Mutating a nanobody against a starfish SH2 domain-containing protein

The target was an SH2 domain-containing protein from Asteroidea: MAKEIPAWYFGKVTKDVAHERLAGTMSGTFLVRDNETSRGSYVISMNDNGMVVDYDIRKTGRTLKIRDRDFADLDALIGYYQKYPLDTITLDTPCSKEGMPSPPISPSWHK

The starting nanobody, numbered sequentially along its chain, was: QVQLQESGGGLVQAGGSLRVSCAASGRTLSIRTSAWFRQAPGKEREFLAAMNYRGRTNYGDSVRGRFTISRDYAKNSVDLQLDGLRPEDTAVYYCAAVVDTSYYSSDSTKRYWGQGTQVTVSS

Folding the sequences together gives this model.
Amino acid sequence: MAKEIPAWYFGKVTKDVAHERLAGTMSGTFLVRDNETSRGSYVISMNDNGMVVDYDIRKTGRTLKIRDRDFADLDALIGYYQKYPLDTITLDTPCSKEGMPSPPISPSWHK
Amino acid sequence: QVQLQESGGGLVQAGGSLRVSCAASGRTLSIRTSAWFRQAPGKEREFLAAMNYRGRTNYGDSVRGRFTISRDYAKNSVDLQLDGLRPEDTAVYYCAAVVDTSYYSSDSTKRYWGQGTQVTVSS
Repeated sequence: MAKEIPAWYFGKVTKDVAHERLAGTMSGTFLVRDNETSRGSYVISMNDNGMVVDYDIRKTGRTLKIRDRDFADLDALIGYYQKYPLDTITLDTPCSKEGMPSPPISPSWHK
Repeated sequence: QVQLQESGGGLVQAGGSLRVSCAASGRTLSIRTSAWFRQAPGKEREFLAAMNYRGRTNYGDSVRGRFTISRDYAKNSVDLQLDGLRPEDTAVYYCAAVVDTSYYSSDSTKRYWGQGTQVTVSS
């Protein structure tokens, strides 16, 4: 069964593009993008009360690590932080993909 | 690294004005966004204002029209002008900054907080 690409997964999107899209959004608006220098790693970009902040998700063996917590995959990681604060607040609303120039996203977490 | 130091807090009468300043040191050219928050006892930290490196500003709803964020390029500081102060504005005012990292993963940022400055508004 083909898995739909999550609304929050933006794939290969640069830091500058992510921050520009998140500027002026509501607090808790977020996206997940590929880490450009580390295959299988990701970055959460989030509007935290008017500040756009980043959190690195590093691949460690077969798991993903963010801050000091390990997760089996990206879906588990994001699902957890939609319930519990990541640093200061939860991940509330996926950032809109409207106006993205092309479908830059492949579901790299399926590999 | 970046260190942030707030100043300008103090005691002021209701209706008065105060200017709080956030001086940054260290890798200040890597700051993408500076912001002001406040936290009163027993309350959640509240967003007040932010300014990014391109000059774009955002304000919290509760303070729009009364507080003004600005940059002092000569002092390399980000200031918050607090006008029309009320007793409910009494809080610790915190500066924050989002800074590009210097690691190979320059595709990311890190957030720093100041230690805060107390603003007390008397009736």

All structures and binding outcomes here came from computation, and none from experiment.

Step 1. We began with V98D in CDR3, where the binder's Val98 rested against Met51 on a target strand. The mutation was predicted to impair binding severely. No reliable pose emerged, probably because burying a charge against methionine is costly.

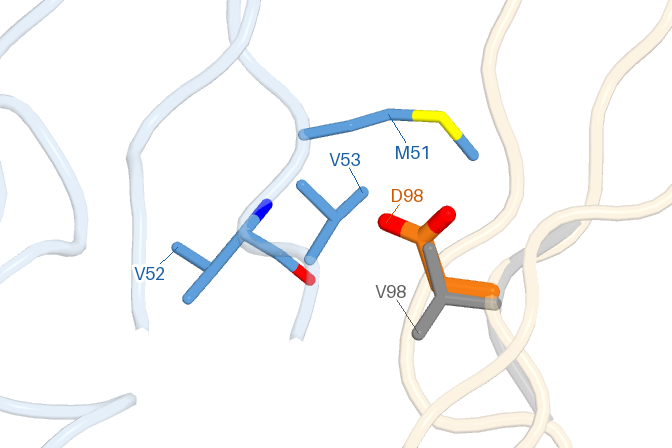
V98D overlaid on the earlier pose by Met51, Val52 and Val53, with the old side chain gray, the new one orange and target residues blue. Each close-up shows one of several predicted models, with close polar atoms joined by dashes; some don't hold up in repeat predictions, and the text doesn't count them.

Step 2. Next door, A97V enlarged an alanine that only grazed the target's Met51. Predicted binding was essentially unchanged, so the parent sequence stayed. Valine made no lasting contact, suggesting that its extra bulk offered the target little.

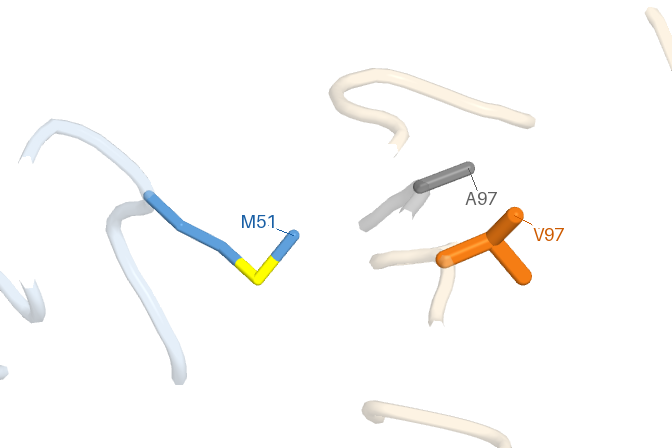
A97V beside the target's Met51.

Step 3. R32I replaced a CDR1 arginine that faced a target helix, forming a salt bridge with Asp16 and a hydrogen bond to His19, close to the like-charged Lys15. Binding was predicted to suffer badly. The model found no convincing pose, perhaps because isoleucine could supply neither polar interaction.

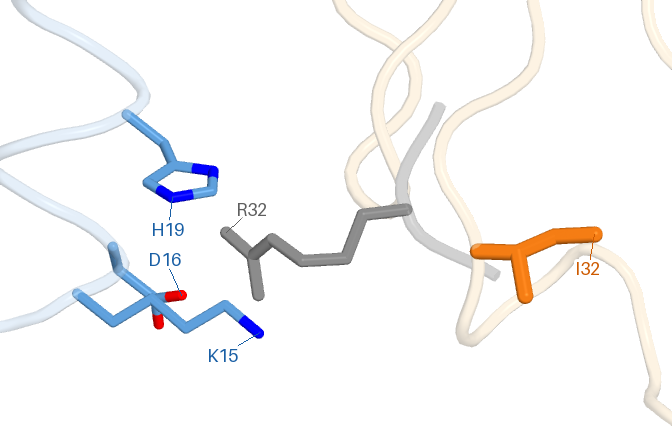
R32I with the target's Lys15, Asp16 and His19.

Step 4. In R56G+A96T+D100R, the binder's Arg56 in CDR2 had brushed Ala23 and Gly24, while in CDR3 Ala96 had lain against Met51 and Asp100 had paired with Lys15. The combination was predicted to impair binding greatly and yielded no dependable pose. Turning a salt bridge into a repulsion was a plausible cause, but no single mutation could be blamed.

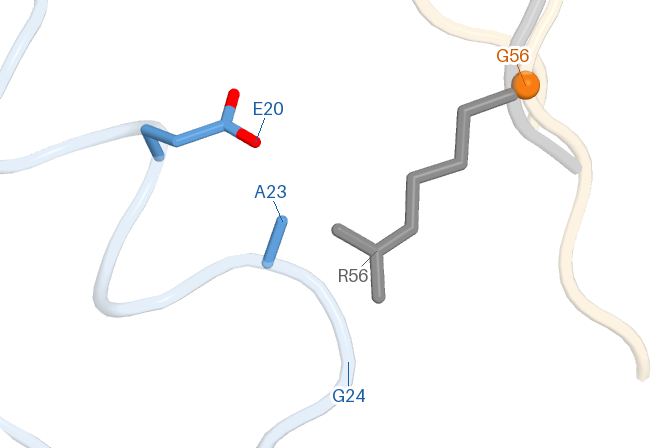
R56G overlaid on the earlier pose near the target's Glu20, Ala23 and Gly24.

Step 5. R32Y returned to the arginine that bonded to the target's Asp16 and His19. Predicted binding fell steeply, and the pose became uncertain. Tyrosine can form hydrogen bonds, but its rigid, neutral ring apparently could not stand in for a flexible, charged chain.

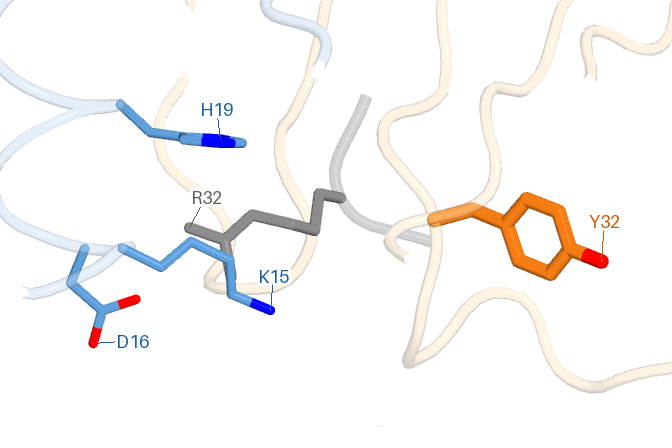
R32Y with the target's Lys15, Asp16 and His19.

Step 6. A96P changed only the alanine lying against the target's Met51. It was predicted to impair binding drastically. No trustworthy pose was found; proline lacks a backbone NH and may have distorted the base of CDR3.

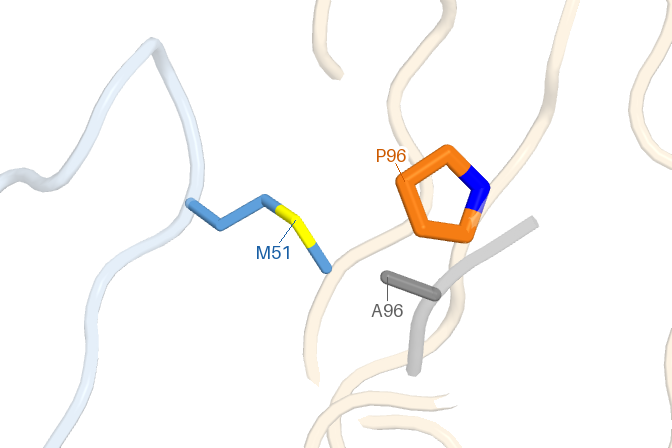
A96P beside the target's Met51.

Step 7. L29S altered a CDR1 leucine with no stable hold on the target. This was predicted to improve binding, and the variant became the parent sequence. Serine made no persistent contact either, so any benefit was presumably indirect, perhaps through the loop's shape.

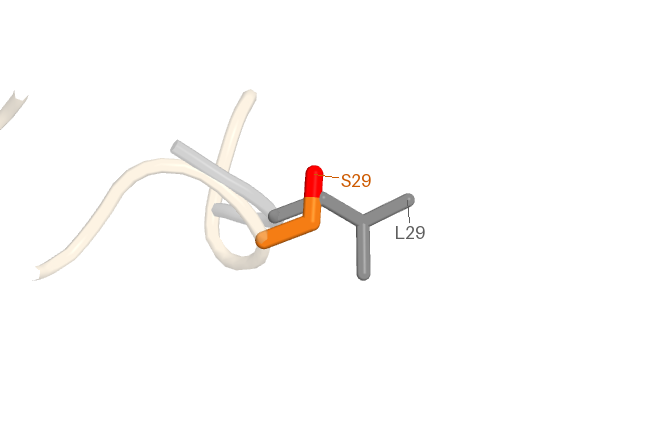
L29S, with no target residue near enough to show.

Step 8. S108N replaced a CDR3 serine that hydrogen-bonded to Asp56 on a target strand. The model predicted impaired binding. Asparagine leaned on Asp54 and Asp56 without that bond, and the binder's Thr33 and Arg111 lost contacts with Met51 and Thr88, respectively. The site seemed to suit a smaller side chain.

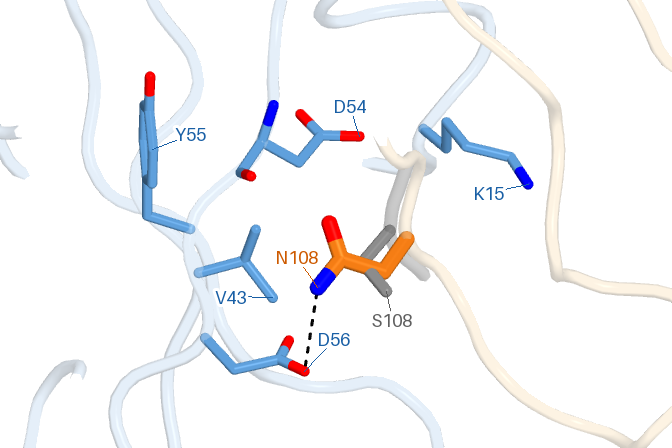
S108N near the target's Asp54, Tyr55 and Asp56.

Step 9. S106A removed the hydroxyl from a CDR3 serine that had no steady contact in the parent sequence. Binding was predicted to weaken. Alanine just reached the target's Lys15 and Thr37, and the binder's Arg111 lost its bond to Thr88. A polar group may have helped to organize this loop.

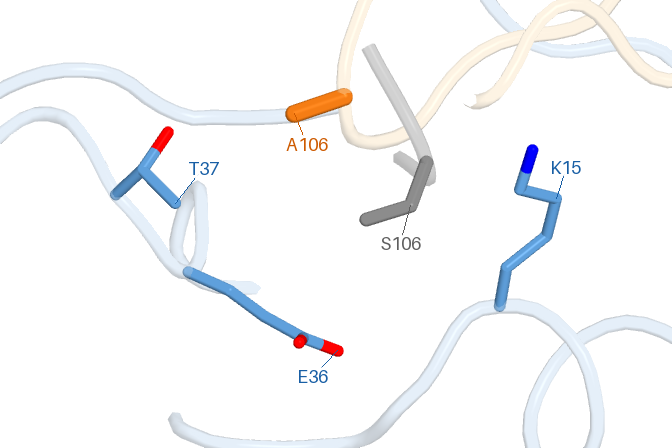
S106A near the target's Lys15, Glu36 and Thr37.

Step 10. R32D reversed the charge of Arg32, which in the current parent sequence no longer held the target consistently. It was predicted to impair binding. Aspartate only skimmed Lys15 and His19, and may have been unwelcome near the target's Asp16. Contacts did not explain why the setback was milder than with isoleucine or tyrosine, though the parent sequence differed.

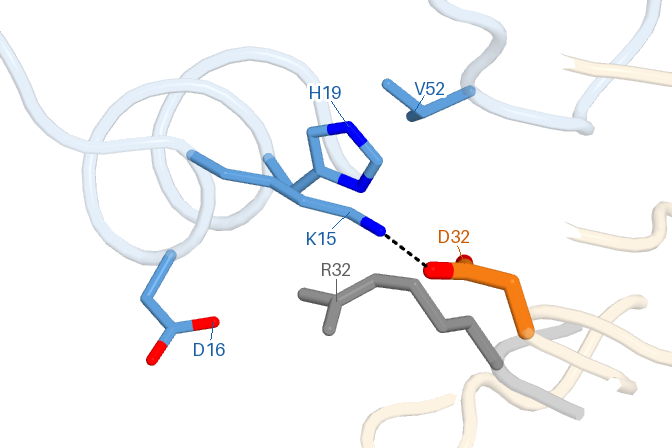
R32D near the target's Lys15, Asp16 and His19.

Step 11. V98P replaced the valine that now nestled against the target's Met51 and Val53. A large loss of binding was predicted, with no credible pose. Together with V98D, this suggested that the position needed both a nonpolar side chain and an ordinary backbone.

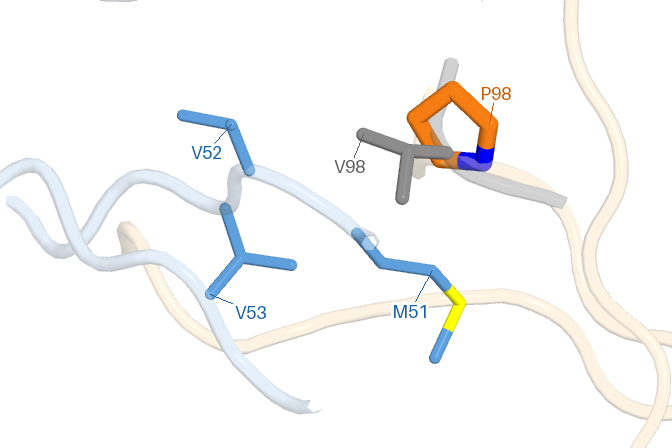
V98P overlaid on the earlier pose by the target's Met51, Val52 and Val53.

Step 12. S108K put a positive charge in place of the serine bonded to the target's Asp56. The mutation was predicted to impair binding sharply. Lysine pressed against Asp56 without forming a salt bridge. As with asparagine, size and bonding geometry probably mattered more than attraction to the acid.

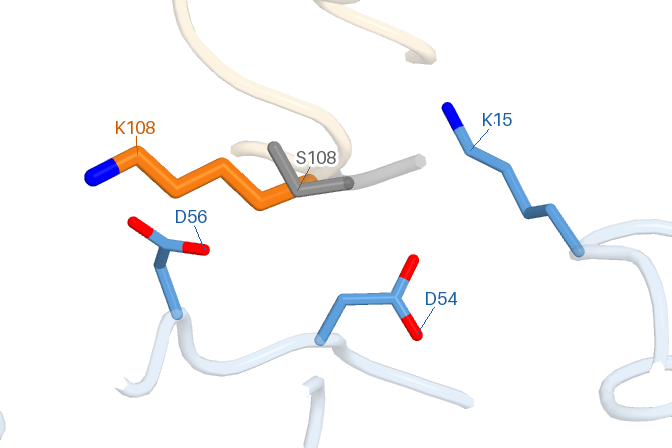
S108K with the target's Lys15, Asp54 and Asp56.

Step 13. R111W exchanged a CDR3 arginine that formed salt bridges with the target's Asp48 and Asp87, touched Val53 and hydrogen-bonded to Thr88. Predicted binding declined. Tryptophan covered those residues and Met51 and hydrogen-bonded to Asp87, but the pose shifted, and the binder's Phe37 and Val98 left Met51. Broader packing apparently could not replace two salt bridges.

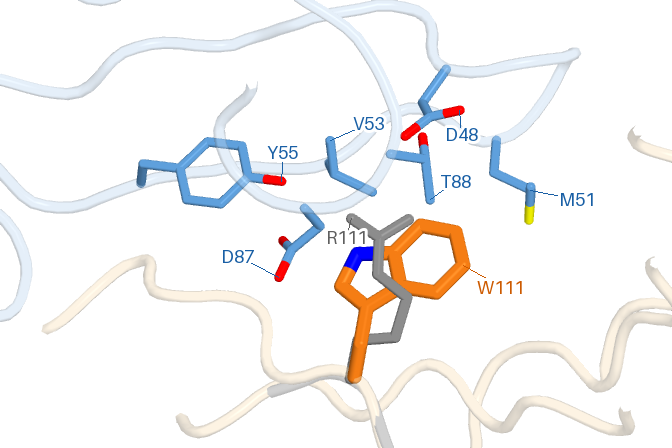
R111W with the old binder overlaid on the new pose, near the target's Asp48, Met51, Val53, Asp87 and Thr88.

Step 14. S106D added a charge at the serine that lacked a regular target partner. Predicted binding stayed about level, and the parent sequence was retained. Aspartate barely reached the target's Asp56. The binder's Arg56 gained a salt bridge with Glu20, while Asp107, Thr109 and Arg111 each lost a hydrogen bond, so gains and losses may have cancelled.

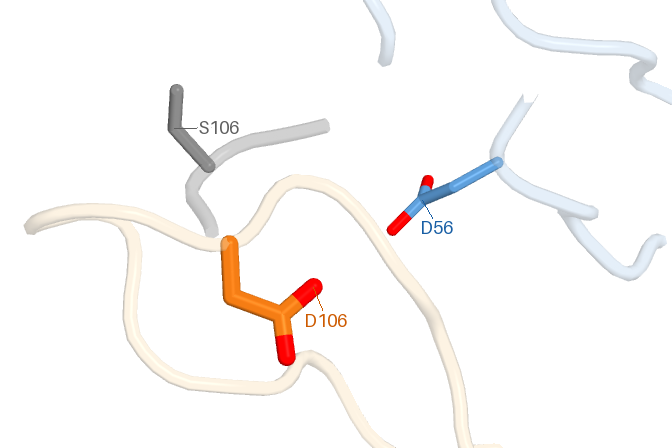
S106D near the target's Asp56, with the old binder overlaid on the new pose.

Step 15. Y104R replaced a CDR3 tyrosine with no enduring target contact. It was predicted to improve binding greatly and was carried forward. Arginine itself only brushed Thr37. Elsewhere, the binder's Tyr53 gained a hydrogen bond to Asp16, Arg32 met Lys15 and Phe47 met Gly50, while Asp107 lost a backbone bond to Arg33 but escaped the like-charged Glu36. The gain probably came from the interface resettling.

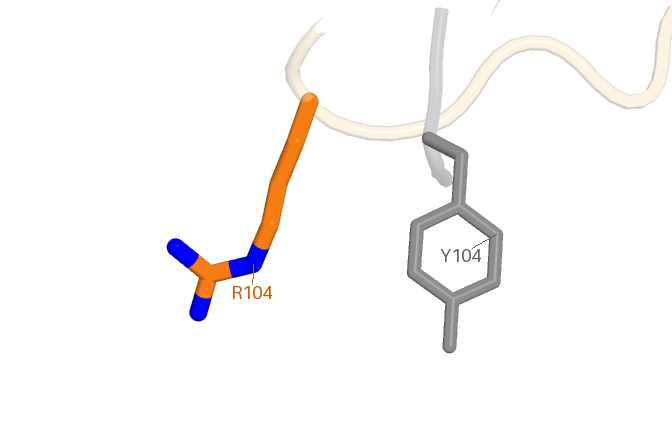
Y104R, with no target residue close enough to appear.

Step 16. T101S+Y103D+K110I changed three CDR3 residues, none in steady contact with the target. Together they were predicted to improve binding, and all were kept. Only Asp103 reached the target, lightly touching Arg58. The binder's Ser106 gained a hydrogen bond to Asp56 and Asp107 a backbone bond to Lys15, while Arg32 released His19 and Ser102 released Lys15. The loop may have seated better, but individual contributions could not be separated.

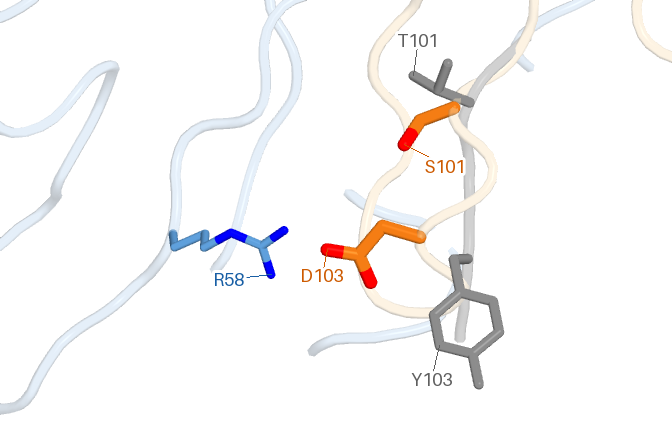
Y103D and T101S, shown with the target's Arg58.

The best design carried L29S+T101S+Y103D+Y104R+K110I. It had a confidently modelled interface and was predicted to bind far better than the start: QVQLQESGGGLVQAGGSLRVSCAASGRTSSIRTSAWFRQAPGKEREFLAAMNYRGRTNYGDSVRGRFTISRDYAKNSVDLQLDGLRPEDTAVYYCAAVVDSSDRSSDSTIRYWGQGTQVTVSS

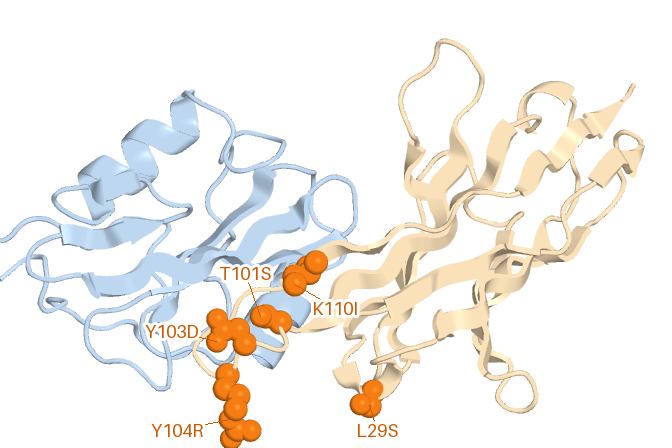
The final complex, with the target pale blue, the binder pale orange and the mutated side chains as orange spheres.

So what did this target want? The predictions favored a nonpolar cradle for its Met51, built from the binder's Ala35, Phe37, Ala96, Val98 and Trp113. Around it they favored matched charges: binder Arg111 with target Asp48 and Asp87, Arg32 with Asp16, Arg56 with Glu20, Asp100 with Lys15, and Asp107 with Lys15 and Arg33. CDR3 also followed the target strand through backbone hydrogen bonds to Asp54, Asp56 and Arg58, and did best with a small serine at 108 and a polar residue at 106.

The predictions argued against proline at 96 or 98, aspartate at 98, larger side chains at 108, and every replacement tried for Arg32 or Arg111. They favored preserving those positions and varying loop residues with little direct contact, where all the retained mutations lay.